The target is the copper chaperone CopZ, from the Terrabacteria group.

Target sequence: MRVRLQLAGMSCQHCVRAVTQALQGIAGVHAAEVSLEPQEAWVDYDPDQASLEAMRAAVEAEGYQVVAVDPVEG

Starting nanobody, numbered sequentially along its chain: QVQLQESGGGLVQAGGSLRLSCAAAGRTSSINAMGWFRQAPGKEREFVGTMGLTLGRTYYADSVKGRFIISRDNAKNTVYLQMNSLKPEDTAVYYCAAADLIHYDEDYYNYWGQGTQVTVSS

The two are predicted to dock like this:
Amino acid sequence: MRVRLQLAGMSCQHCVRAVTQALQGIAGVHAAEVSLEPQEAWVDYDPDQASLEAMRAAVEAEGYQVVAVDPVEG
Amino acid sequence: QVQLQESGGGLVQAGGSLRLSCAAAGRTSSINAMGWFRQAPGKEREFVGTMGLTLGRTYYADSVKGRFIISRDNAKNTVYLQMNSLKPEDTAVYYCAAADLIHYDEDYYNYWGQGTQVTVSS
């Protein structure tokens, strides 16, 4: 499955790398692609292993916000 | 070190199409975005569009949305810019650029090609 996370609070390259690594570290996440402008992440994942709640928690643990979650077909 | 080489520029009539190519060589594992910028004579270089290299998400300037399509051939480390419905205003030198993140601002792009001229006659 694939989801778009709309993000806030990122301001630099380090922020993008930190969020990318945090999302990729979740079991069941196959790939994550994070952009600084627009501030968003696209995540390809196995819904039986990875959850939207885990993704939000991982982004928030890095100090940023998930302001919207948009499911998409992957 | 990443080296970028553009090709495919030329002269075309308004309403026509061209496809630009950008081949990447070297330490390409350090780049996560490849995109296109353009510069008309006497103007500042402007964003055209970019592609994220992990999932292939594409982002475009409003002036080219619906006319330009970025695609890639991962086997050749090559990104393409298909330019359709070309207008005289699209006349510029087109540059391929690469970065370690997706962004619209050219200051985030660390590697640049030499540029290829696109001229659209009316």

All structures and outcomes here are computed predictions, and none has been tested in the laboratory.

We begin with G52D in the binder's CDR2, and predicted binding is far weaker. Glycine only brushes the target's E33, and with aspartate the model finds no reliable way to dock the binder. A negative charge beside a glutamate could be the trouble, as could simply adding a side chain.

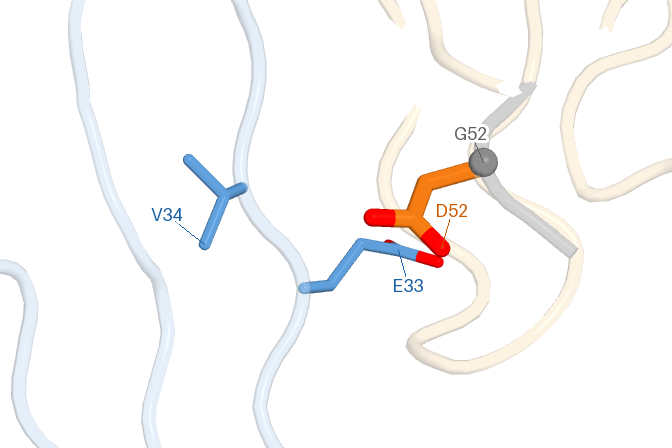
G52D overlaid on the earlier pose near E33 and V34, with the old side chain in gray, the new one in orange and target residues in blue. In every panel, a dashed line is a polar contact in that particular model; the discussion ignores those that don't recur across predictions.

L55V, also in CDR2, is predicted to diminish binding sharply. Leucine lies against the target's E33 and W42 and makes a backbone hydrogen bond with E33. With valine the complex becomes uncertain, perhaps because the shorter side chain cannot cover that strand surface.

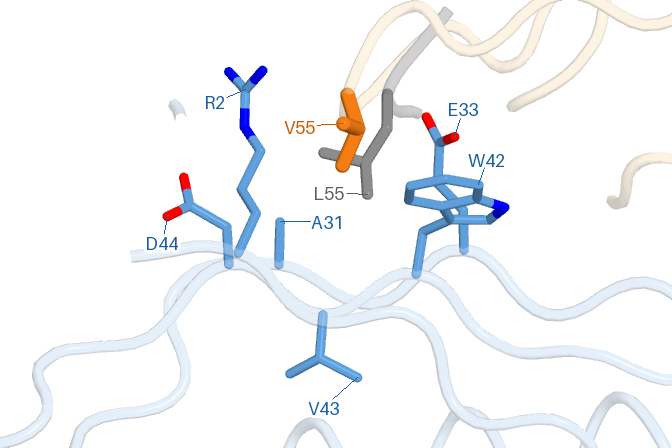
L55V with target residues R2, A31, E33, W42, V43 and D44.

With H103T, in CDR3, the modelled interaction gets stronger. Histidine rests on L36 and E37 in a target loop, whereas threonine hydrogen-bonds to E37. A compact polar residue seems to suit this spot, even though the binder's D105 now sits near the like charge of E37. This design becomes the baseline.

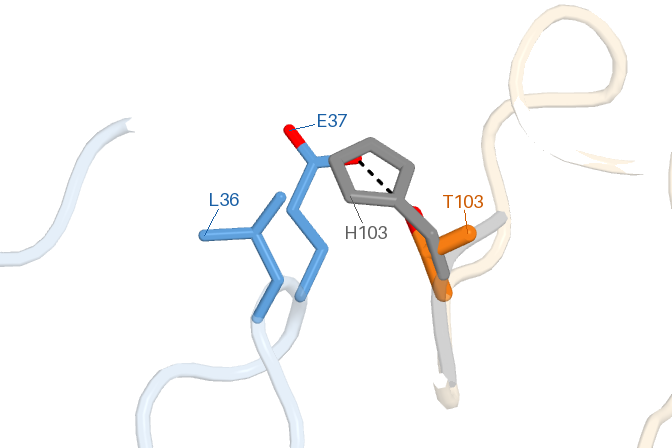
H103T beside target residues L36 and E37.

Adding N32D in CDR1 gives a design that is superior by the score, so we keep it. Neither asparagine nor aspartate makes lasting contact with the target. Elsewhere, the binder's L101 picks up packing against the target's V16. The effect may be indirect, and the contacts do not explain how it arises.

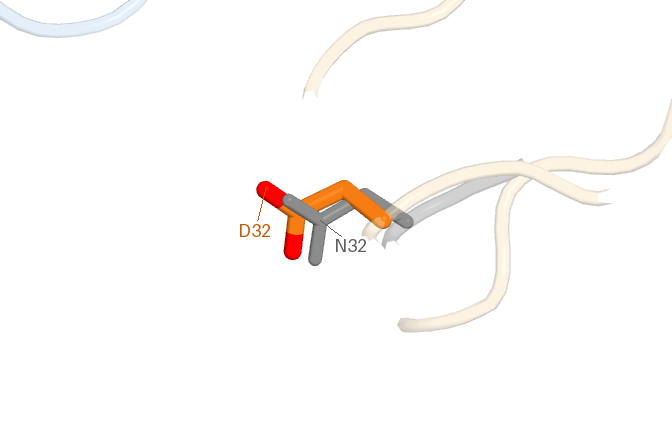
N32D, with no target residue close enough to draw.

G52L is expected to be a much weaker binder than the baseline. The glancing contact of glycine with E33 gives way to a complex the model cannot place with confidence. Leucine is uncharged, so bulk now looks a likelier common cause than repulsion.

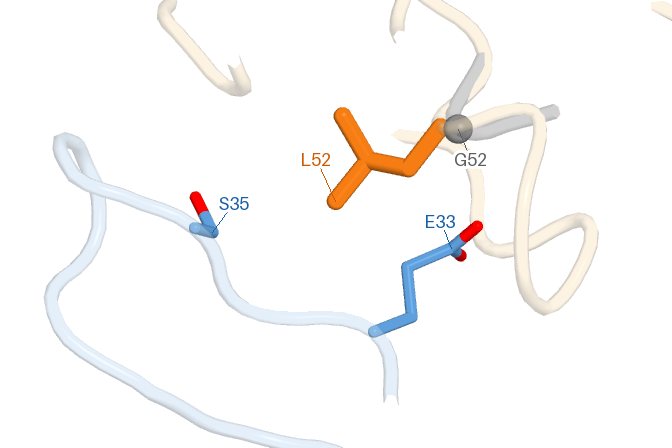
G52L overlaid on the earlier pose, with target residues E33 and S35.

In CDR3, L101W makes the modelled interaction far weaker. Leucine nestles against Q13 and V16 on the target's helix and L36 on its loop. Tryptophan yields no dependable pose, which suggests that its double ring is too large for this patch.

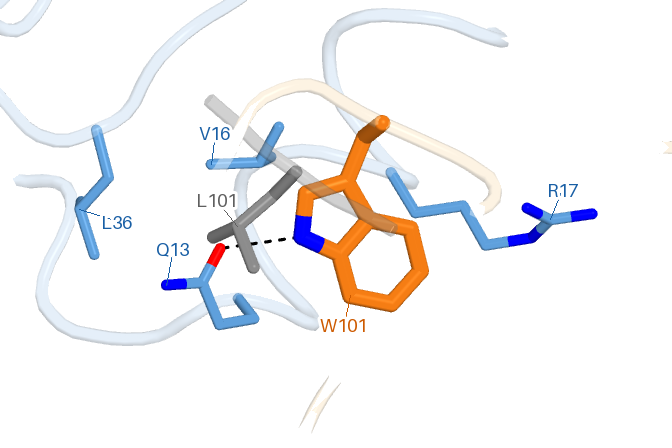
L101W with target residues Q13, V16, R17 and L36.

Next door, I102M is greatly inferior by the score. Isoleucine packs against the target's E33 and S35, with a backbone hydrogen bond to S35 and a backbone-to-backbone one to L36. Methionine is also hydrophobic, but longer and more flexible, and it leaves the docking uncertain. Shape may matter here.

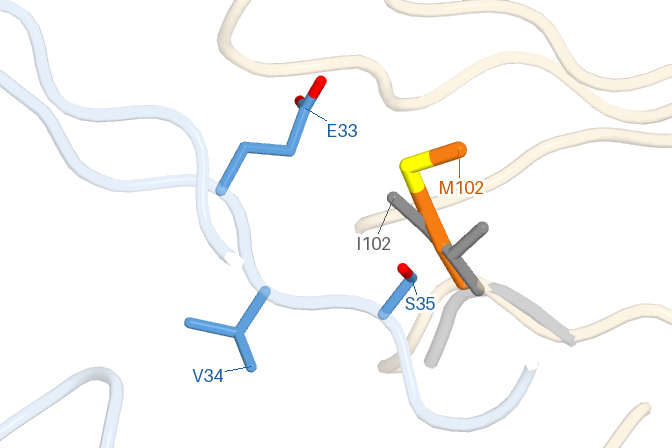
I102M with target residues E33, V34 and S35.

For I102T, predicted binding is again much weaker. No convincing complex replaces isoleucine's contacts along E33, S35 and L36. Threonine keeps the branch next to the backbone but is smaller and polar, so branching alone appears insufficient.

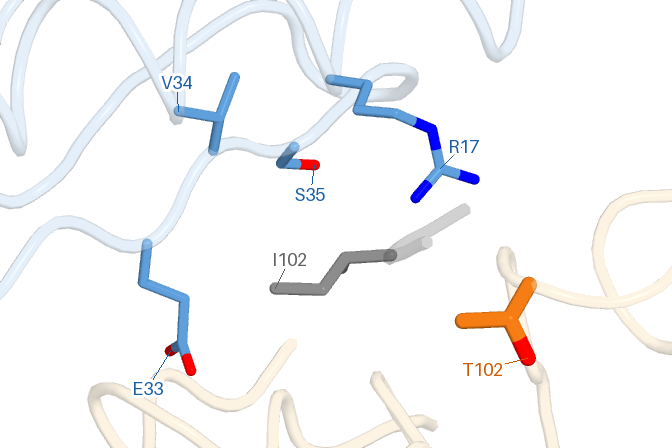
I102T overlaid on the earlier pose, with target residues R17, E33, V34 and S35.

T103H restores the original histidine, now alongside D32, and is predicted to diminish binding greatly. Histidine packs on the target's L36 and E37 and, like threonine, hydrogen-bonds to E37. The binder's L101 loses its contact with V16, while D105 is no longer close to E37. A hydrogen bond from position 103 is evidently not enough, and the larger ring may shift how CDR3 sits.

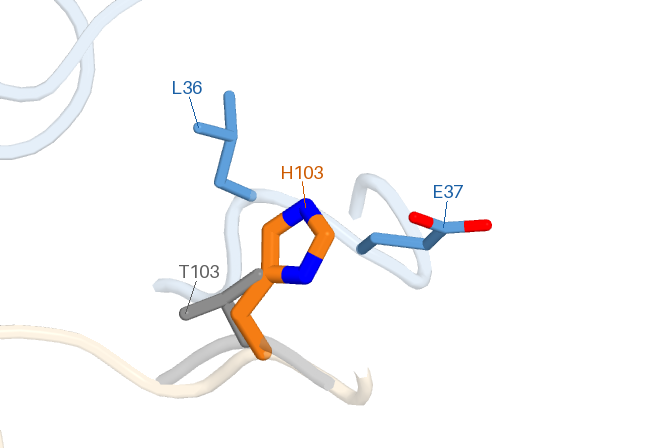
T103H beside target residues L36 and E37.

With G52Y, the modelled interaction gets far weaker. Where glycine grazes E33, tyrosine leaves no trustworthy binding pose. Acidic, aliphatic and aromatic side chains have all fared alike, so this position probably needs glycine's tiny size or its backbone freedom.

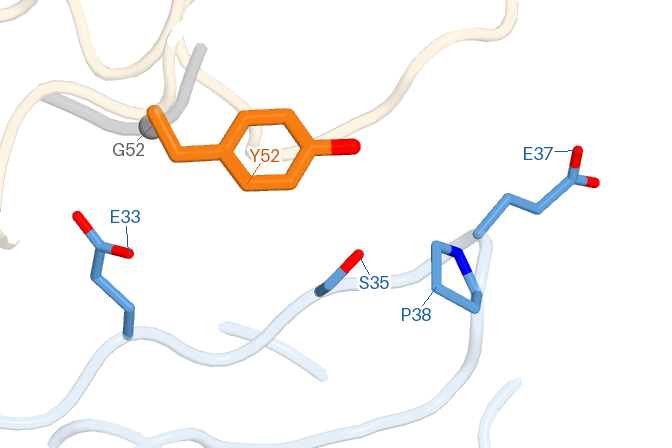
G52Y with target residues E33, S35, E37 and P38.

The L55P design is expected to bind much more weakly. In the baseline, leucine covers the target's A31, E33 and W42 and keeps its backbone hydrogen bond with E33. With proline, the model cannot settle on a complex. Proline has no backbone NH to donate and, like valine, lacks leucine's reach, and either might matter.

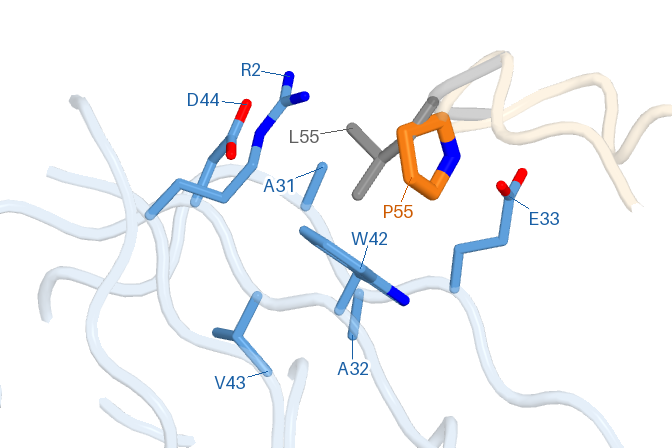
L55P overlaid on the earlier pose, with target residues R2, A31, A32, E33, W42, V43 and D44.

T103N comes out far inferior by the score. Threonine's hydrogen bond to the target's E37 disappears, and asparagine only skims L36 and E37. The binder's I102 also loses its backbone hydrogen bond to S35. Two like-charge pairings ease, binder R57 with target R2 and binder D105 with target E37, without rescuing the design. Taken with histidine, this suggests that threonine's compact, branched shape matters along with its polarity.

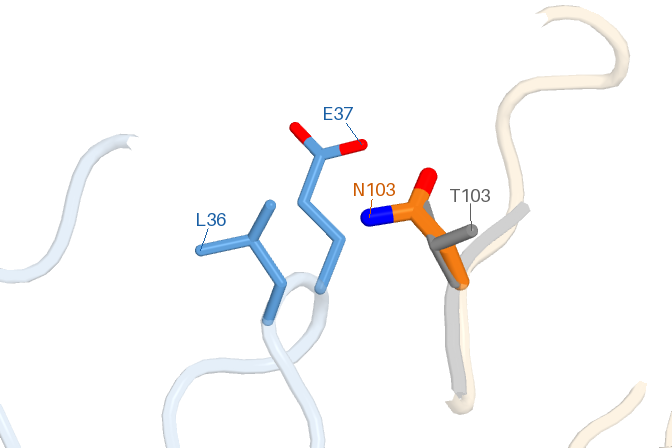
T103N beside target residues L36 and E37.

Further along CDR3, D105T is predicted to boost binding. Aspartate holds a negative charge close to the target's E37, whereas threonine makes both side-chain and backbone hydrogen bonds with that glutamate. The binder's Y104 gains a backbone hydrogen bond to E37 too. Trading repulsion for hydrogen bonding is a plausible explanation, and T105 joins T103 and D32 in the baseline.

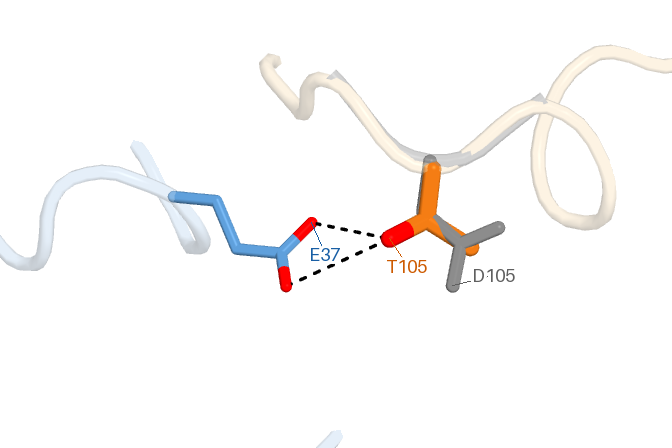
D105T beside target residue E37.

With Y104K, predicted binding is much weaker. Tyrosine packs on the target's E37 and has a backbone hydrogen bond with it, and lysine retains only the packing. In the binder, T103 loses its hydrogen bond to E37, T105 its backbone bond to E37, and D100 its hydrogen bond to Q13. A positive charge might look ideal beside a glutamate, but the aromatic ring may help hold the loop in its bonding arrangement.

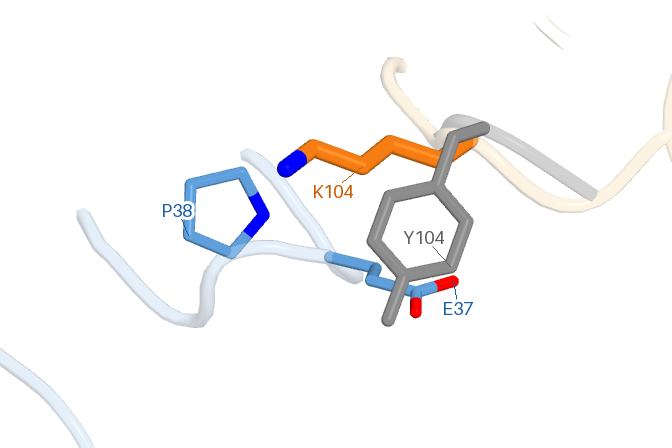
Y104K with target residues E37 and P38.

I102L makes the modelled interaction far weaker. Leucine is an isomer of isoleucine, yet the packing on E33 and S35 and the bonds to S35 and L36 give way to an unreliable pose. Together with methionine and threonine, this points to a need for both hydrophobic bulk and a branch next to the backbone.

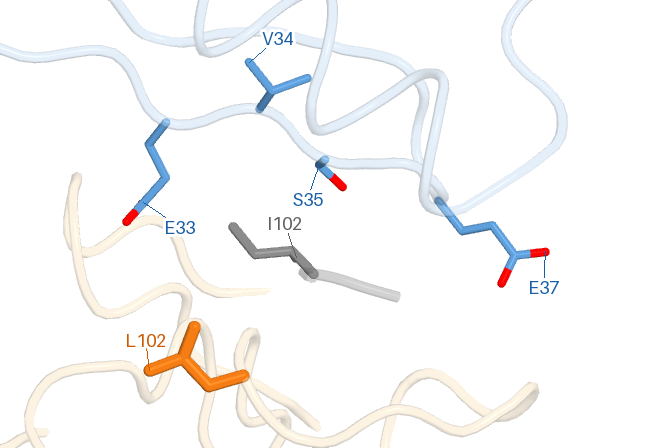
I102L overlaid on the earlier pose, with target residues E33, V34, S35 and E37.

L101N is predicted to diminish binding heavily. Leucine packs against the target's Q13, V16 and L36, while asparagine makes only faint contact with them. A polar amide is presumably a poor partner for this largely nonpolar patch.

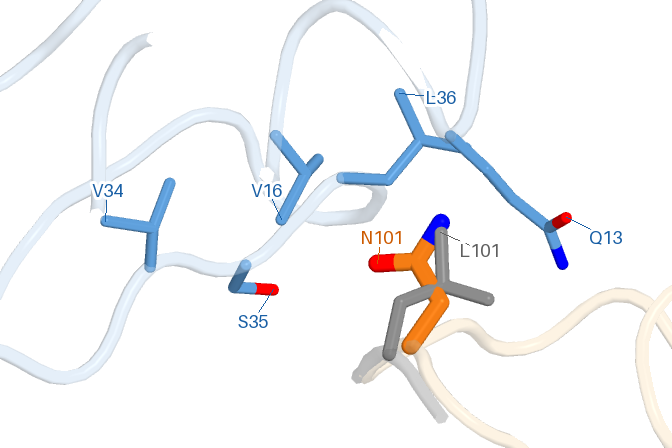
L101N with target residues Q13, V16, V34, S35 and L36.

L101V is expected to be a stronger binder, and we carry it forward. Valine keeps leucine's packing on Q13, V16 and L36, although the binder's D100 loses its hydrogen bond to Q13 and I102 its backbone bond to S35. The contacts alone do not account for the gain. Set against tryptophan and asparagine, it suggests that a small hydrophobic side chain fits best.

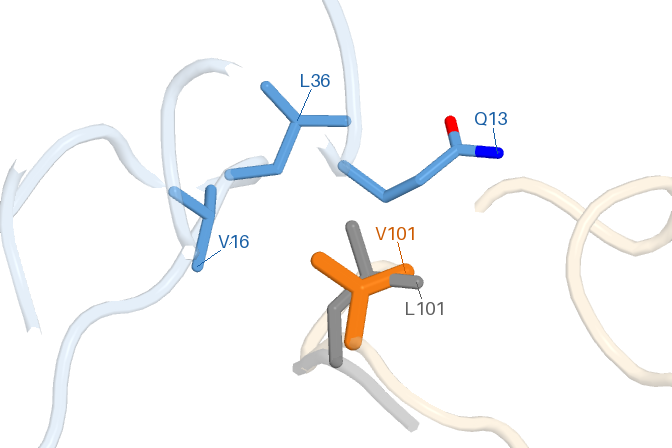
L101V with target residues Q13, V16 and L36.

The best design overall therefore combines N32D, L101V, H103T and D105T. Its interface is modelled with confidence, and its predicted binding is far stronger than that of the starting nanobody.

Final sequence: QVQLQESGGGLVQAGGSLRLSCAAAGRTSSIDAMGWFRQAPGKEREFVGTMGLTLGRTYYADSVKGRFIISRDNAKNTVYLQMNSLKPEDTAVYYCAAADVITYTEDYYNYWGQGTQVTVSS

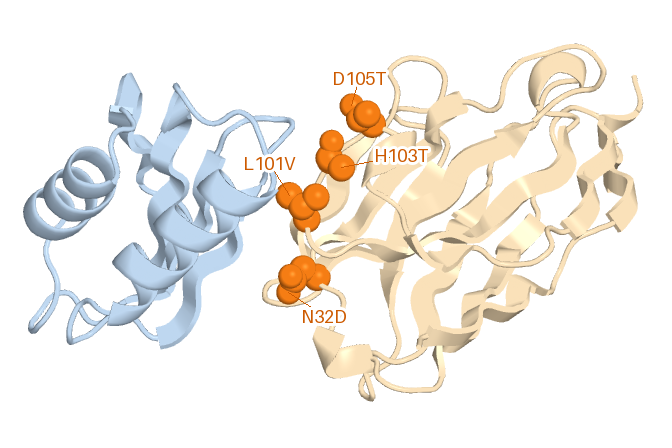
The whole final complex, with the target in pale blue, the binder in pale orange and the side chains that differ from the start as orange spheres.

So what does CopZ want from a binder? Along its strands, the predictions favor a CDR2 in which L53, T54, L55 and R57 make backbone hydrogen bonds with the target's E33, while L55 and R57 rest on W42. The binder's Y59 packs on the target's P38 and E40 and hydrogen-bonds to E40. Of these, only L55 is varied here, and leucine is preferred over valine and proline. Glycine is favored at 52, and aspartate at 32, away from the interface.

In CDR3, the predictions favor a small hydrophobic residue at 101 against the target's Q13, V16 and L36, and isoleucine at 102, packing on E33 and S35 and pairing its backbone with L36 and E37. Around the target's E37, they favor hydrogen-bonding threonines at 103 and 105, with tyrosine between them. The binder's D100 forms a salt bridge with R17 and Y108 packs on Q13 and L36, though neither is tested by substitution.

The changes to avoid, by these predictions, are a larger residue at 52, a bulky or polar one at 101, even close relatives of isoleucine at 102, histidine or asparagine at 103, lysine at 104, and a negative charge at 105 facing E37.